The target is ferritin from Chromatiales.

Target sequence: MISTAMADKISDQINREFYSAYLYLALSTEADNANLRGTAAWFLAKYHEESAHGLKMVRYLLDQGAKVTHGAIAAPASQTGSVLAMFERTLEHEQQVTAAIHDIVDQALSEKDHATNIFMHWFVTEQIEEEATVNDILGRLRLFGDRSEGLLMIDNELAAAAKSMEQEEPVA

Starting minibinder sequence: RRERYRGLLAAAKTPEERRALYAVVEEQLVEMERLVAAAASTEGSAGEQRRRYRAAGEFAEELLELLLELERLLAQ

Co-folded model of the target and the binder:
Amino acid sequence: MISTAMADKISDQINREFYSAYLYLALSTEADNANLRGTAAWFLAKYHEESAHGLKMVRYLLDQGAKVTHGAIAAPASQTGSVLAMFERTLEHEQQVTAAIHDIVDQALSEKDHATNIFMHWFVTEQIEEEATVNDILGRLRLFGDRSEGLLMIDNELAAAAKSMEQEEPVA
Amino acid sequence: RRERYRGLLAAAKTPEERRALYAVVEEQLVEMERLVAAAASTEGSAGEQRRRYRAAGEFAEELLELLLELERLLAQ
């Protein structure tokens, strides 16, 4: 049912999802080193989410009877220098992931692979939420993050968000 | 919705009846696109936005289940 070309494209996306997880783990350690524990917790929750996204795609390929091809995962480009830069890097990365997911949907439509089209729409929706969330955080950082009080307030908000994310994490 | 899908699959006993369920899948694909568009909306509270994200994701999962089971039955 699934074509070899589609299975290869989803395998590339699995690698990208695990790179996303690794990037967010690196940003979590950078935030922790800066004593921003709420920010660190938020990025650690993202690490778990992106790992689950990768595993969800692995399960899909296996259920389709396809081979999963594993590629190298690059060292993340971290050490951004500020919380604002961490979230700017996050948005840039998520936009690249969104584009890659839409490429898979375009290929599924071209092949009339309805199952892959429907499966990938879960991720289309996830990317809408992820980009919206990061844009909101960036907006607050730009308004309030220049001062220690504003940054601490945002760090506490991220801690609360991280707890919510951990309670609702999808399981592959 | 899962219960509705299961009922449709159980009621479709012949290959012809099962192939007719592709019209339901096509109808549900249109609804999936509507829910994705709704998920992109910034209207309403944060709670309302979160419900729209969840609704779109759950719909896609359930529709996938329907399609894969339908195709399994047709392969028999």

All structures and outcomes here are computed predictions, and none has been tested in an experiment.

Is A39G harmful or helpful? Very harmful, according to the prediction. Ala39, on the binder's second helix, only grazes the target's Thr125 and Ile128, yet with glycine there the binder cannot be placed reliably. Such light contacts hardly explain so large a loss. Glycine makes a backbone more flexible, so it may unsettle the helix at this point.

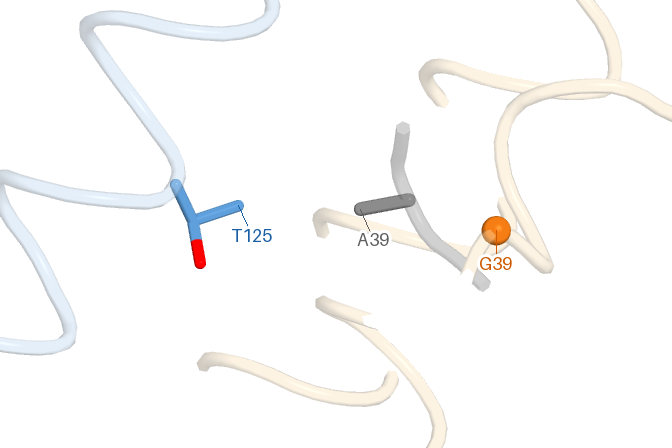
A39G is overlaid on the earlier design's pose, with the old side chain in gray, the new residue in orange and the target's Thr125 in blue. These views use one predicted model apiece and draw its polar contacts as dashes; the text goes by what most predictions agree on, which may be fewer bonds.

How is M32A expected to bind relative to the starting design? Likely far more weakly. Met32, also on helix 2, lays its long hydrophobic side chain against the target's Ile118 and His121. Alanine probably cannot reach far enough to cover them, and the mutant has no dependable binding geometry.

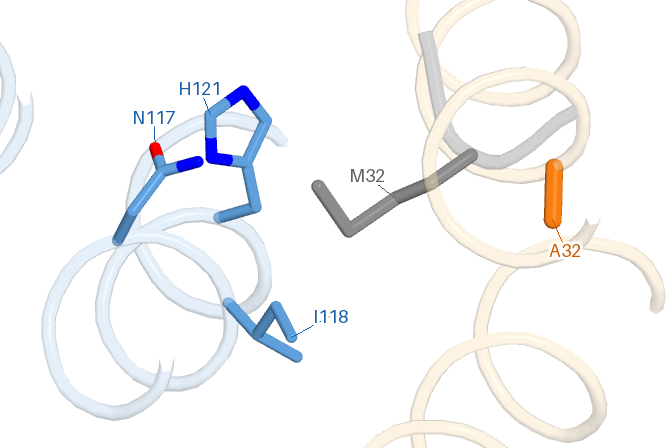
M32A is overlaid on the earlier pose beside the target's Asn117, Ile118 and His121.

Is predicted binding worse or better with L64W? Much worse. Leu64, on the binder's third helix, nestles into a hydrophobic patch formed by the target's Ala115, Ile118 and Phe119. Tryptophan is hydrophobic too, but its rigid double ring may not fit the space, and no convincing complex emerges.

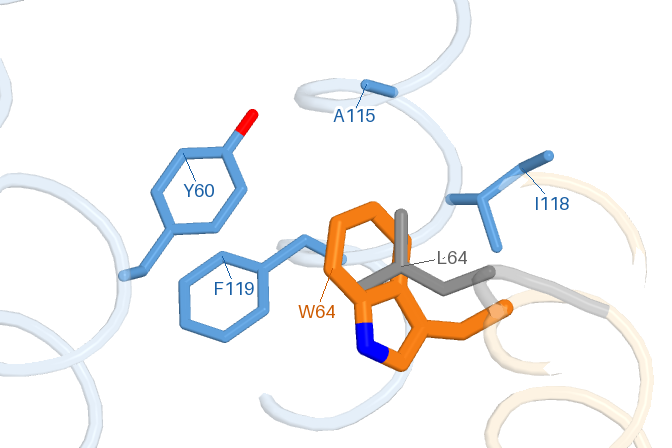
L64W is shown with the target's Tyr60, Ala115, Ile118 and Phe119.

Does E71F hurt or help? It hurts modelled binding severely. Glu71, on helix 3, has no consistent partner on the target, yet replacing it with phenylalanine leaves the binder's placement uncertain. The contacts do not explain this result.

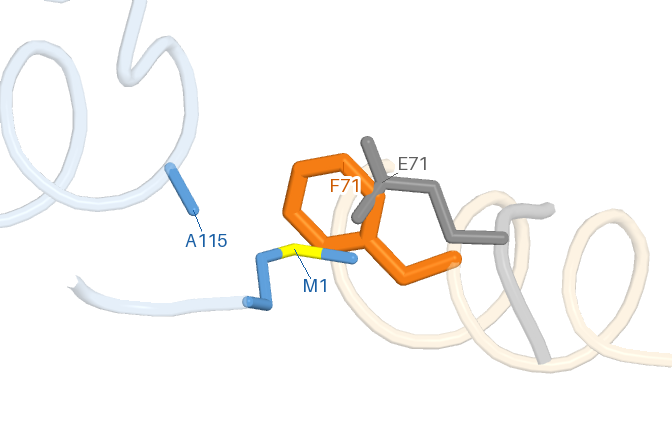
E71F is overlaid on the earlier pose with the target's Met1 and Ala115.

What should we expect of L64I against the starting design? Binding is likely to be greatly impaired. Isoleucine meets the same target residues as leucine, Ala115, Ile118 and Phe119, but on helix 2 the binder's Glu33 and Ala40 stop resting against the target's His121 and Ile128, respectively. Isoleucine branches closer to the backbone and may shift how the whole binder sits. Together with the tryptophan mutant, this suggests that position 64 needs leucine's shape as well as its hydrophobicity.

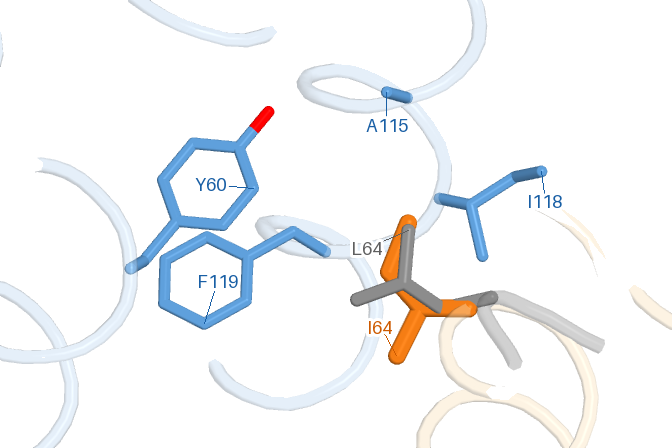
L64I appears among the target's Tyr60, Ala115, Ile118 and Phe119.

Does binding come out worse or better with A40E? Far worse, as computed. The small methyl group of Ala40, on helix 2, sits against the target's Ile128. Glutamate brings extra length and a charge to that nonpolar spot, either of which could be why the mutant finds no well-defined position.

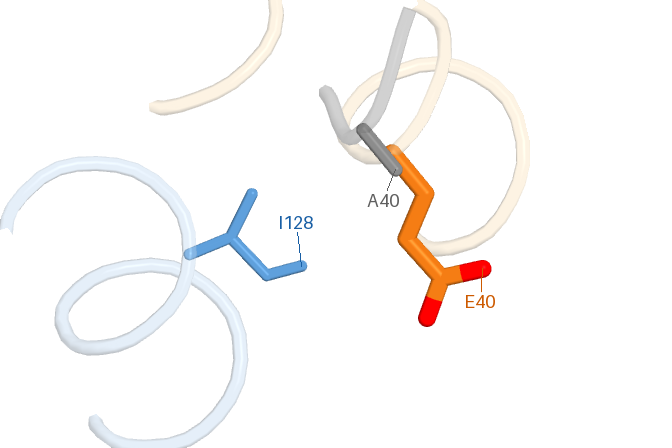
A40E is shown next to the target's Ile128.

Is L29E a hindrance or a help? A large help, the prediction says. Leu29, on helix 2, leans on the target's Ile118. Glutamate keeps that contact, adds one with His114, and forms hydrogen bonds to both His114 and Asn117 of the target. Elsewhere, the binder's Val36 settles against the target's His121, while Glu33 loses its hydrogen bond to that histidine. Glutamate seems to suit this boundary between nonpolar and polar surface, with a carbon stem for one and a carboxylate for the other. This mutant becomes the current lead.

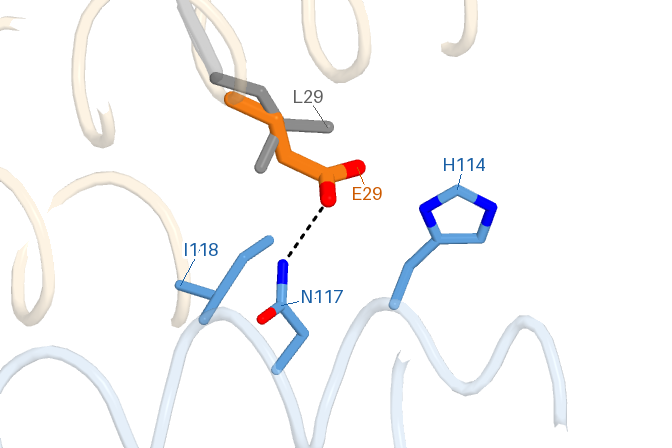
L29E is shown with the target's His114, Asn117 and Ile118.

Where does V36A stand relative to the current lead? Its expected binding is far weaker. Val36, on helix 2, presses against the target's His121, whereas alanine only skims His121, Thr125 and Ile128. The binder's Ala60 also loses contact with the target's Trp122. Removing two methyl groups probably leaves a gap in the middle of the interface.

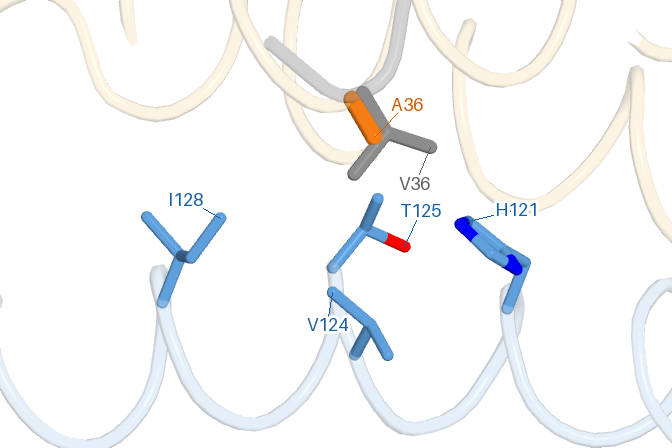
V36A appears with the target's His121, Val124, Thr125 and Ile128.

Is modelled binding worse or better with A40G? Neither; it is about the same, and the mutation is not kept. Contact with the target's Ile128 becomes faint, while a salt bridge appears between the binder's Arg50 and the target's Glu168. Position 40 apparently tolerates shrinking much better than taking on a larger, charged group. Notice, too, that the same swap was costly at position 39: the price of glycine depends on where it goes.

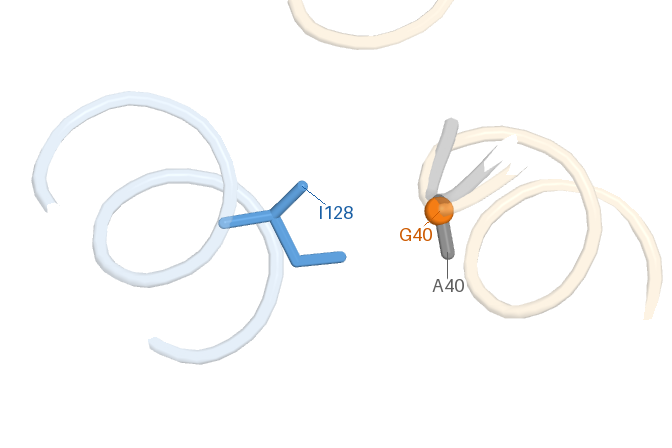
A40G is shown beside the target's Ile128.

Is L66F harmful or helpful? Helpful, by prediction, and it joins L29E in the current lead. Neither leucine nor phenylalanine at this helix 3 position engages the target consistently. The binder's Glu33 regains its hydrogen bond to the target's His121, while Val36 and Ala60 ease away from that histidine and the binder's Tyr53 from the target's Ile128. These mixed changes do not clearly explain the gain, though the larger ring might adjust how the binder's helices fit together.

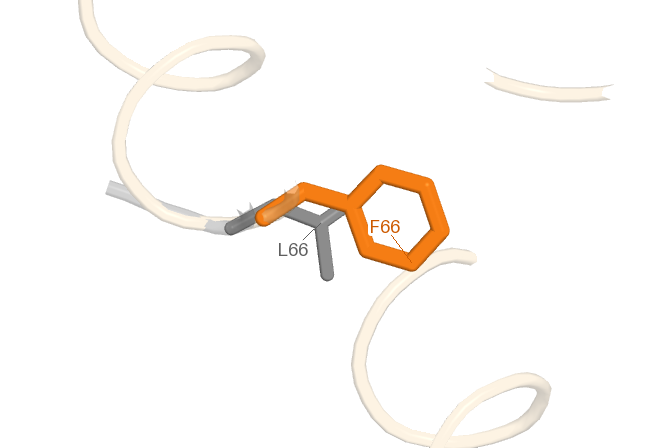
L66F is shown with no target residue close enough to be drawn.

What is the expected outcome of G57K relative to the current lead? Likely improved binding, so this mutation is carried forward too. Gly57, on helix 3, has no side chain and only brushes the target's Trp122 and Thr125. Lysine lies against both and forms salt bridges with the target's Glu126 and Glu129. The gain plausibly comes from using the whole side chain: its hydrocarbon stretch covers surface, and its positive tip meets an acidic patch.

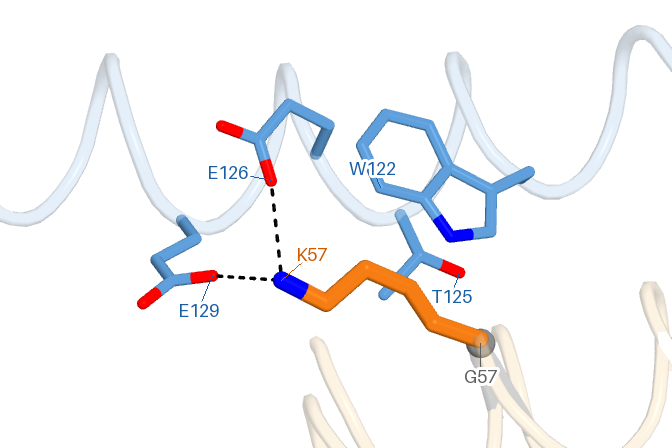
G57K is shown with the target's Trp122, Thr125, Glu126 and Glu129.

Does E26R make predicted binding weaker or stronger? Neither, and the current lead stays. Glu26, on helix 2, makes only glancing contact with the target's His114, and arginine does the same. Even reversing the charge seems to matter little at this fringe of the interface.

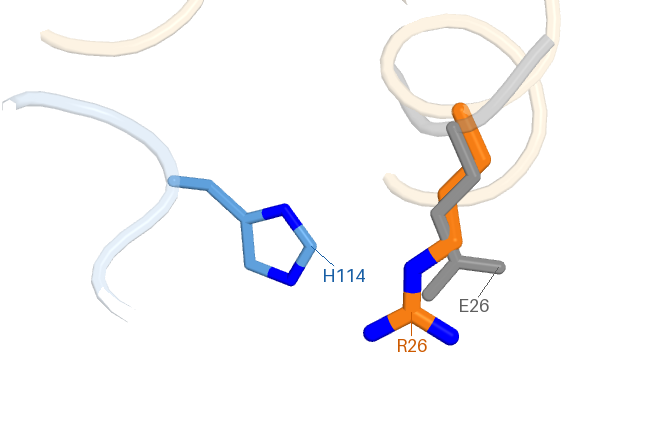
E26R appears near the target's His114.

Does E26D do harm or good? Neither, as modelled, so Glu26 remains. Aspartate keeps the negative charge on a shorter side chain and still only grazes the target's His114. Both mutants at this position suggest that it contributes little to the interface.

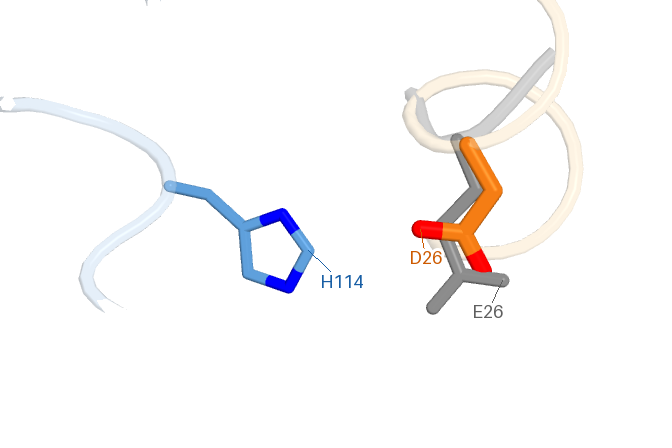
E26D is shown near the target's His114.

How should L68R compare with the current lead? Its expected binding is comparable, and it is not retained. Leu68, on helix 3, lightly touches the target's Gln64 and Ala115. Arginine reaches the target's Asp63, rests against it and forms a salt bridge. A new ion pair need not bring a net gain, perhaps because the attraction only repays the cost of shedding water and fixing a flexible side chain in place.

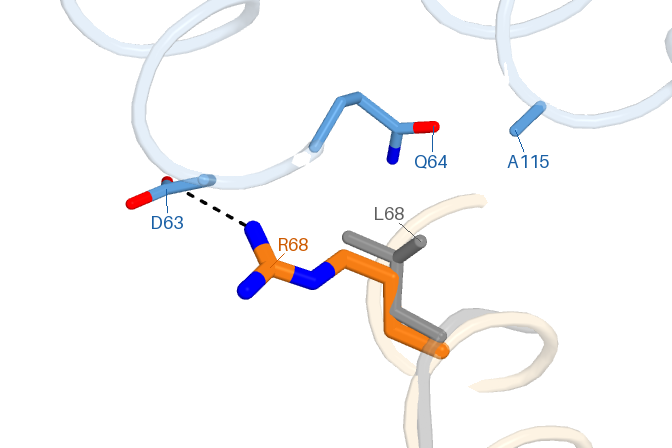
L68R is shown with the target's Asp63, Gln64 and Ala115.

Is computed binding worse or better with S45T? Essentially unchanged, so serine stays. Ser45 lies in a binder loop, and neither it nor threonine holds a lasting contact with the target. The binder's Ala60 slips away from the target's Trp122, at no evident cost.

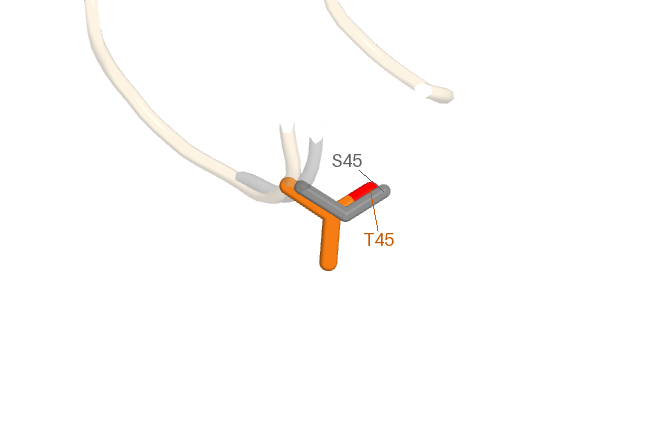
S45T is shown with no target residue near enough to be drawn.

The best design overall is L29E+L66F+G57K, which has a confidently modelled interface and is predicted to bind far better than the starting design.

Final sequence: RRERYRGLLAAAKTPEERRALYAVVEEQEVEMERLVAAAASTEGSAGEQRRRYRAAKEFAEELLEFLLELERLLAQ

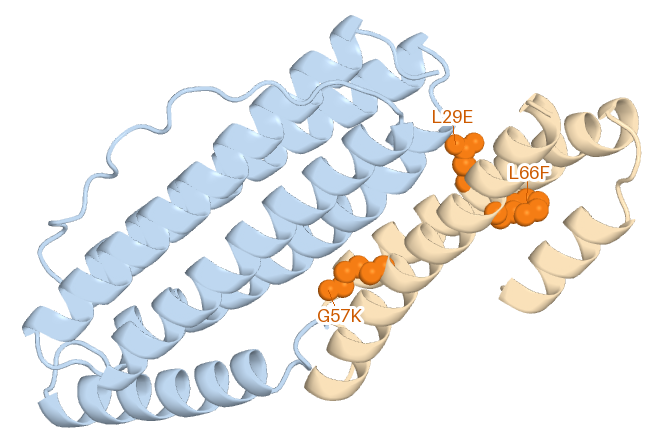
The whole final complex shows the target in pale blue and the binder in pale orange, with the side chains of L29E+L66F+G57K as orange spheres.

What, then, does this ferritin want from a binder? The predictions favor two helices presenting a closely fitted, mostly nonpolar face. The binder's Met32 covers the target's Ile118 and His121, while its Leu63, Leu64 and Leu67 together cover the target's His114, Ala115, Ile118 and Phe119. Further along, the binder's Tyr53 and Ala56 meet the target's Thr125. Valine is preferred to alanine at binder position 36, alanine to glycine at 39, and a small residue at 40, opposite the target's Ile128.

Around that core, the predictions favor polar side chains with partners in reach: glutamate at binder position 29 for the target's His114 and Asn117, and lysine at 57 for its Glu126 and Glu129. The binder's Glu33 pairs with the target's His121, and its Glu61 with the target's Lys56 and Trp122, though neither glutamate is varied here. Phenylalanine is favored at 66, presumably for an indirect reason, and positions 26, 45 and 68 seem indifferent to the mutations tried.

The predictions argue against trimming the binder's Met32, Val36 or Ala39, reshaping Leu64 into isoleucine or tryptophan, and placing glutamate at 40 or phenylalanine at 71.